# Designing a nanobody against cathepsin K

The target is cathepsin K from Percomorphaceae.

Target sequence: MPKQKQHCSYNAAAKTAECKGFEEIPEGNELALAAALSEVGPLSVAINAKGLQFQFYGQGIYYNPECNEDKLNHAMLLVGYGETPEGKKYWIVKNSHGVLWGQQGYIWIARDRENHCGIASDASYPLM

Starting nanobody, numbered sequentially: EVQLVESGGGLVQAGGSLRLSCVASGITLENSVNAWYRQPPGNERDWVATIVLERAFYADSVKGRFTVSRDNAKNTLYLQMNSLEPEDTATYYCWDFDAEIWGQGTLVTVSS

This is the structural model for those sequences.
Amino acid sequence: MPKQKQHCSYNAAAKTAECKGFEEIPEGNELALAAALSEVGPLSVAINAKGLQFQFYGQGIYYNPECNEDKLNHAMLLVGYGETPEGKKYWIVKNSHGVLWGQQGYIWIARDRENHCGIASDASYPLM
Amino acid sequence: EVQLVESGGGLVQAGGSLRLSCVASGITLENSVNAWYRQPPGNERDWVATIVLERAFYADSVKGRFTVSRDNAKNTLYLQMNSLEPEDTATYYCWDFDAEIWGQGTLVTVSS
């Protein structure tokens, strides 16, 4: 069964994304995404991974002015979030491309930058 | 073969402590995302804690009482559980994102 995702809904067998007194994540709402992460743990997310900036990401906070929230084409695992001493906010996201890409396989995606690359558009529990 | 094996569960009185272990074979835990989940009797599986590199994240219900850690040399994930309460009664599972596998679980029963 294909999973429908803008909310806490779900598949039947392995893992159900039921709302445990938690409201569905409003599409594009980064505050709600952070709350969900803190309540239910790692989330599958999808982004628009457009252009060479994603391919060659090495370190730092990823911000790509060419991406948008319309064409989500790359799934990853959202595991946390943070903020630099200078106040720059980011999501901590694990790519599945091994430890040589990015920061040991992780990317820090700009957070609270208008749903950057669609990070808050299609979150769900990880599939089994 | 790839597997995760949890151990350390048992019966403990409220206020007590337990340390759970999860030994990985066939995969390496270092640089992966590892987590503990638990399934209370008759309920769905709930997230408990995640460790990524050297950062740990906790569900609010266990924050301050549970500590997740990883020993990369022993390829083992740990969960130190202190100040246990009856609502902590559950089967505890470890999870590895890169391999997309779960262990078989270890039962923790906290009595009043």

All structures and binding changes here are computed, reflecting how a model rates each variant's interface rather than any measurement.

## The target's strands and Pro42

The starting binder has no reliable pose, so its CDR2 residue Val52 has no known partner. What does V52A do?

Prediction: The modelled interface improves greatly, making this design the incumbent. Ala52 rests against the target's Tyr106, suggesting a tight spot that takes a methyl group more easily than a branched side chain.

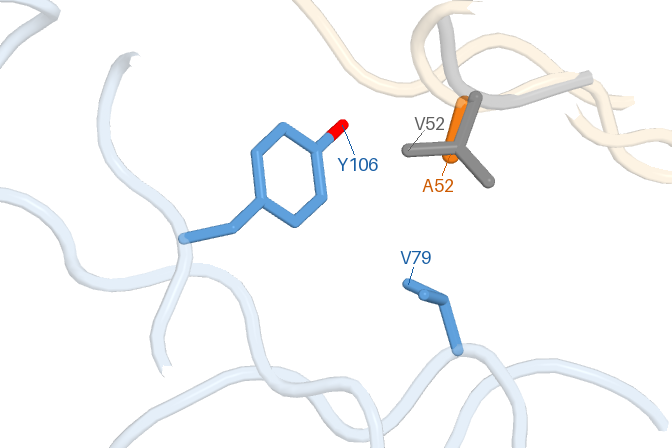
V52A near target Val79 and Tyr106, with the old side chain gray, the new one orange and target residues blue. These views use one predicted model apiece and draw its polar contacts as dashes; the text counts only contacts that most of the models share.

In CDR3, Phe97 lies against the target's Leu77 and Lys94. How does F97T fare?

Prediction: It ranks worse. Thr97 reaches Leu77 but not Lys94, and binder Trp47 leaves target Pro42. A new hydrogen bond from binder Tyr37 to the target's Val40 backbone apparently cannot make up for the lost packing.

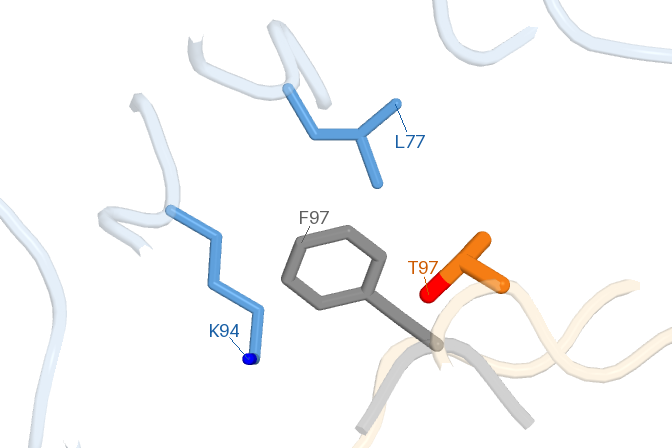
F97T with target Leu77 and Lys94.

Thr50 in CDR2 touches the target's loop residue Pro42. What follows from T50L?

Prediction: The calculation disfavors it. Leu50 keeps Pro42 and reaches target Val79, but binder Phe57 loses Val79, so the longer side chain may just displace a neighbor.

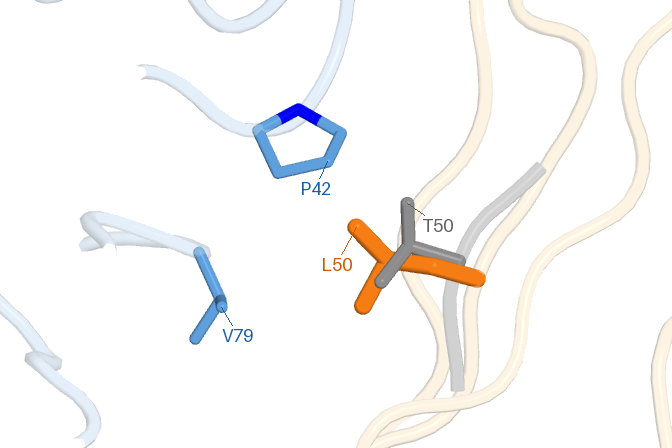
T50L with target Pro42 and Val79.

Val33 in CDR1 meets the target's Leu77, Val79, Lys94 and Tyr106, and Ala52 shares Tyr106. What about V33I+A52N?

Prediction: The modelled interface deteriorates sharply, leaving no dependable pose. Crowding a larger, polar residue into position 52 is a plausible cause, though the swaps cannot be separated.

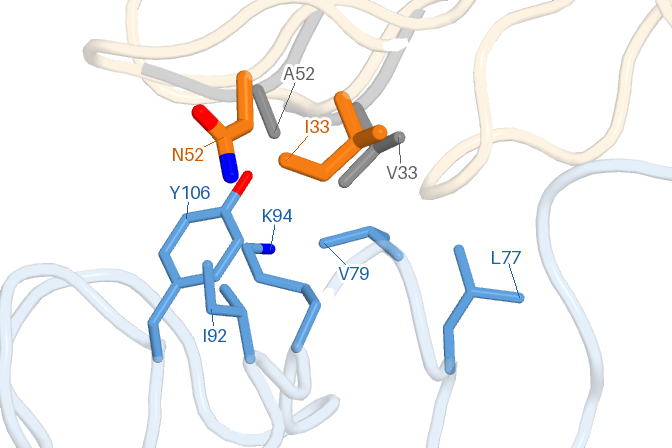
V33I+A52N laid onto the earlier pose, with target Leu77, Val79, Ile92, Lys94 and Tyr106.

## The helix and the edges of the site

Binder Val33 sits on those same strand residues, while Ala59 in CDR2 grazes Ser38 in the target's helix. How does V33L+A59N compare?

Prediction: It ranks about level, and the incumbent stays. Leu33 keeps its partners except Tyr106, and Asn59 hydrogen-bonds to the target's Glu39 backbone. The changes may be minor, or may cancel.

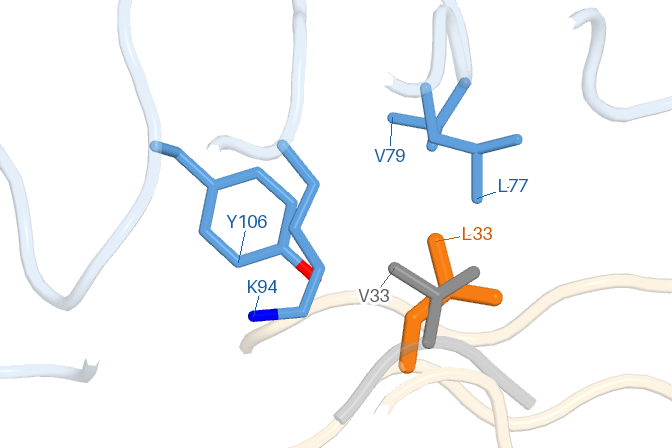
V33L with target Leu77, Val79, Lys94 and Tyr106.

Arg55 in CDR2 hydrogen-bonds to target Tyr90 and leans on Ile92, while binder Ala59 only brushes Ser38. What does R55L+A59Y bring?

Prediction: The pair is predicted to improve binding and becomes the incumbent. Leu55 scarcely reaches Ile92, but Tyr59 packs against and hydrogen-bonds to target Glu39, and binder Asn31 gains a backbone hydrogen bond to target Lys94. Better coverage of the helix may help, though neither swap is tested alone.

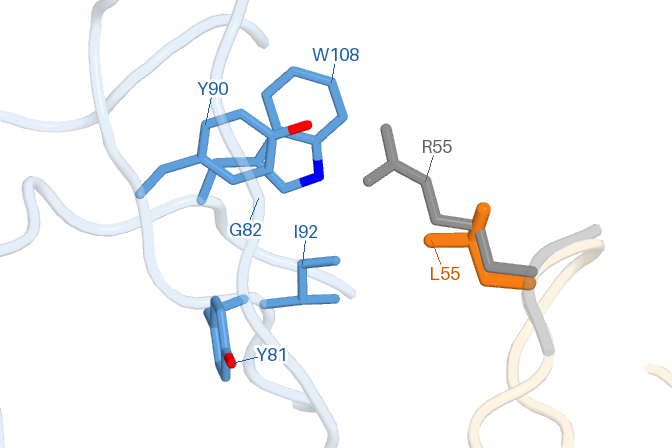
R55L with target Tyr81, Gly82, Tyr90, Ile92 and Trp108.

Besides that backbone bond, Asn31 in CDR1 touches the target's Val99. What happens with N31W?

Prediction: The ranking hardly moves, and the incumbent stands. Trp31 covers target Val99 and Gln104, perhaps offsetting the loss of its own bond to Lys94 and binder Tyr59's bond to Glu39.

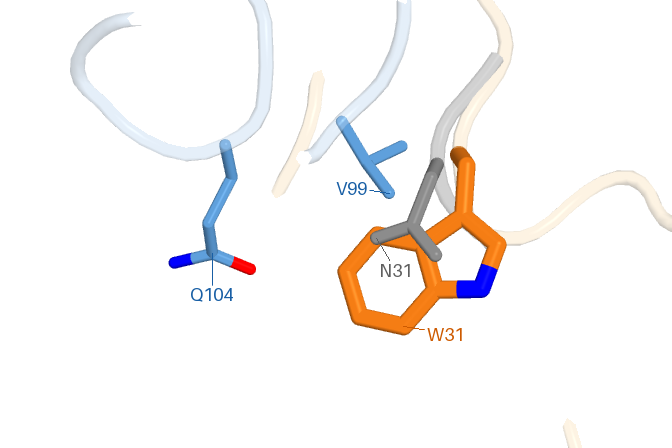
N31W with target Val99 and Gln104.

Binder Ala52 now sits against target Val79 and Tyr106, and Tyr59 holds Glu39. Where does A52F+Y59A land?

Prediction: It ranks far worse. Phe52 adds contact with target Lys94, but the pose shifts, Ala59 only skims Ser38, and binder Asn31 and Val33 lose their holds on Lys94 and Tyr106, respectively. Since an earlier incumbent tolerated Ala59, bulk at 52 is the likelier, though unproven, cause.

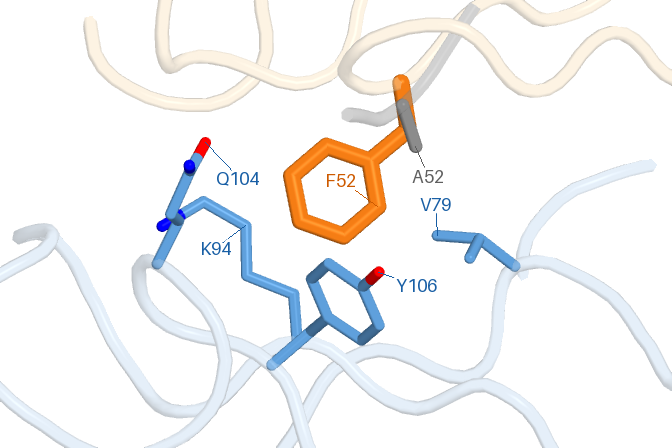
A52F with target Val79, Lys94, Gln104 and Tyr106.

## Around Pro42, Lys94 and Tyr106

Binder Thr50 still rests on target Pro42. What is the effect of T50W?

Prediction: The calculation strongly disfavors it, and no trustworthy pose emerges. The indole ring is probably too large for this space.

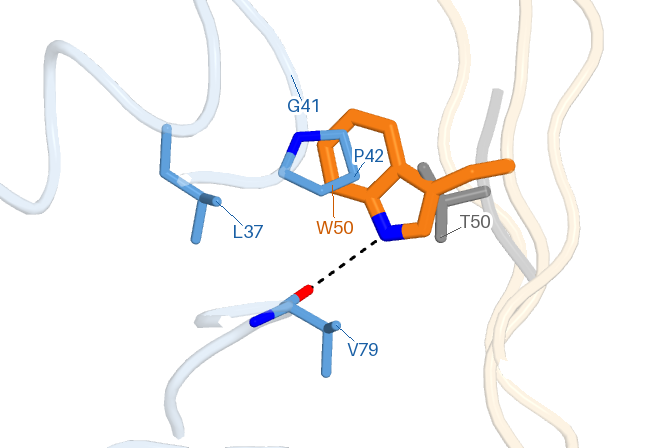
T50W with target Leu37, Gly41, Pro42 and Val79.

Asp98 in CDR3 forms a salt bridge with the target's Lys94. How does D98E rank?

Prediction: About the same, so it is not kept. Glu98 preserves the bridge, although the hydrogen bonds from binder Asn31 and Tyr59 disappear. Either length of acid seems able to reach the flexible lysine.

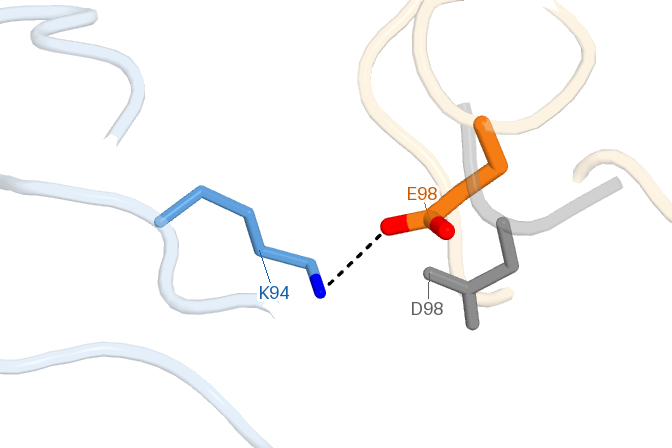
D98E with target Lys94.

Leu53 in CDR2 contacts target Gln104 and Tyr106, while binder Tyr59 engages Glu39. What comes of L53T+Y59H?

Prediction: The modelled interface is essentially unchanged, as is the incumbent. Thr53 retains only Tyr106, while His59, another polar ring, reproduces tyrosine's packing and hydrogen bond. Binder Phe57 gains target Ile92 as Phe97 loses Lys94, possibly an even trade.

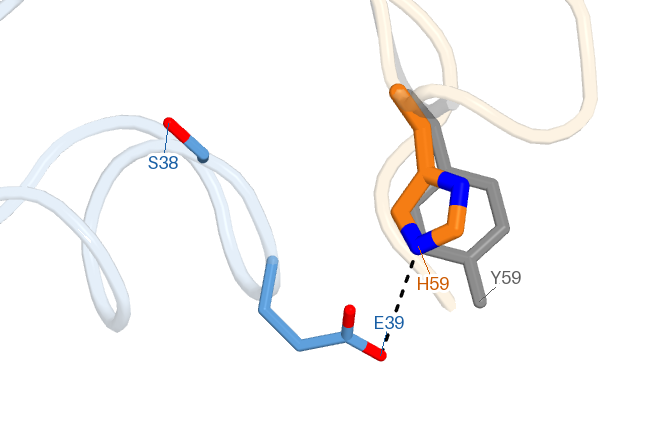
Y59H with target Ser38 and Glu39.

Ser32 in CDR1 lightly touches target Lys94 and Tyr106, and binder Thr50 meets Pro42. How does S32W+T50W do?

Prediction: The pair is expected to impair binding severely. Trp32 lies on target Leu77 and Lys94, while Trp50 spans Leu37, Gly41, Pro42 and Val79, hydrogen-bonding to the Val79 backbone. However, the pose moves, binder Trp47 leaves Pro42, and the Asn31 and Tyr59 hydrogen bonds break. The new contacts seem to cost the original fit, and T50W already fares badly alone.

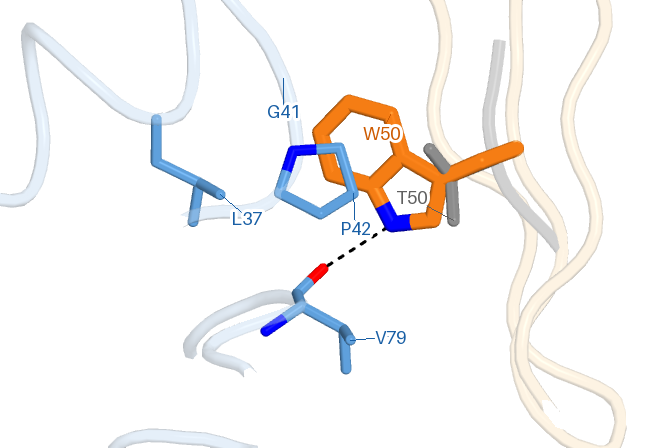
T50W with target Leu37, Gly41, Pro42 and Val79.

Phe57 in CDR2 covers the target's Val79 and Gly80. What does F57Y change?

Prediction: The calculation shows no real preference, leaving the incumbent in place. Tyr57 covers the same residues, suggesting that the ring does the work and the hydroxyl adds little.

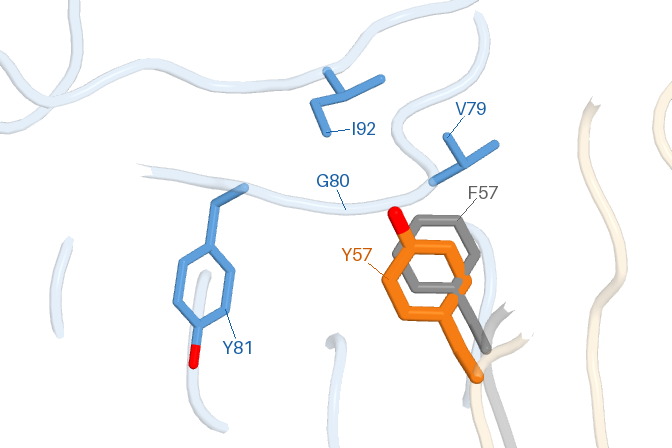
F57Y with target Val79, Gly80, Tyr81 and Ile92.

Binder Thr50 touches target Pro42 in the incumbent. What about T50G?

Prediction: It ranks much worse, with no convincing pose. Removing the side chain may leave a gap and loosen the binder's backbone.

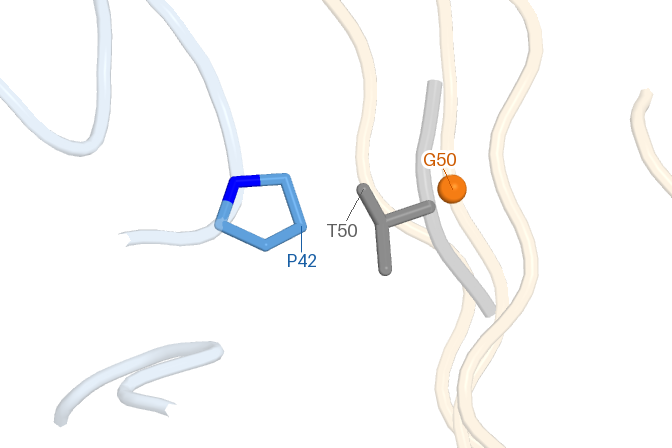
T50G with target Pro42.

Given that same contact between binder Thr50 and target Pro42, how does T50A fare?

Prediction: The modelled interface deteriorates greatly. Ala50 still touches Pro42, so the contacts alone do not explain it. With larger and smaller replacements all disfavored, threonine's particular size and branching may matter.

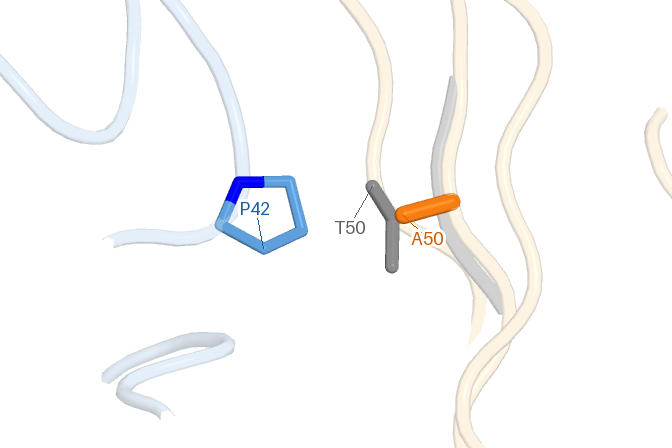
T50A with target Pro42.

## The CDR3 flank

Binder Glu100 makes no lasting contact with the target. What does E100A do?

Prediction: It is favored by the calculation and becomes the incumbent. Ala100 makes no stable contact either. Binder Glu44 gains target His7, Phe97 trades Lys94 for Pro126, Val33 loses Tyr106, and Tyr59 loses its hydrogen bond to Glu39. These changes give no clear explanation, though removing a charge may let the binder settle differently.

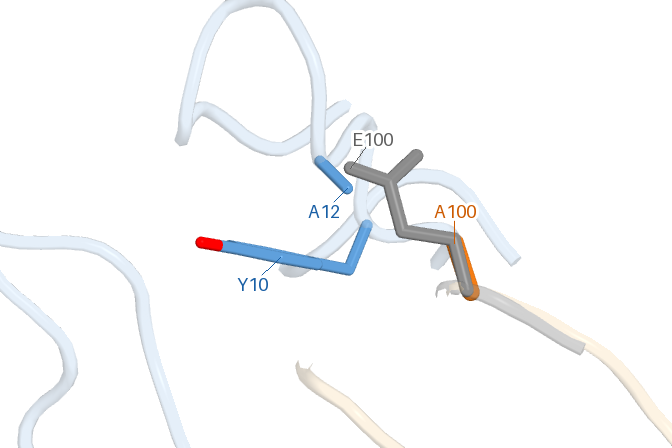
E100A with the old binder laid onto the new pose, showing target Tyr10 and Ala12.

## What this target wants

The best design carries V52A+R55L+A59Y+E100A. It ranks far above the start and has a confidently predicted interface.

Final sequence: EVQLVESGGGLVQAGGSLRLSCVASGITLENSVNAWYRQPPGNERDWVATIALELAFYYDSVKGRFTVSRDNAKNTLYLQMNSLEPEDTATYYCWDFDAAIWGQGTLVTVSS

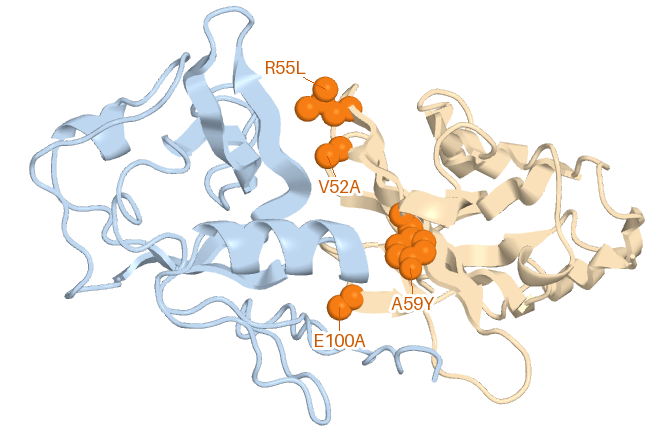
The final complex, with the target pale blue, the binder pale orange and side chains that differ from the start as orange spheres.

The predictions favor close, mostly nonpolar packing on the target's strands. That means a small alanine at binder position 52 against Tyr106, an aliphatic residue at 33 over Leu77 and Val79, and an aromatic ring at 57 over Val79, Gly80 and Ile92. Around target Pro42, they favor the binder's Thr50 and Phe97, alongside framework Trp47. Binder Tyr37, Trp95 and Trp102 meet target Met128, although none is varied here.

The edges look more forgiving. Either acid at binder position 98 pairs with target Lys94, and a polar ring at 59 suits Glu39, though its hydrogen bond appears dispensable. Leucine at 55 is favored together with Tyr59, and alanine is preferred to glutamate at 100.

The calculations argue against replacing binder Thr50, shrinking Phe97 to threonine, or enlarging Ala52. Extra contacts are a poor guide when a bulky side chain makes them by displacing its neighbors or shifting the whole binder.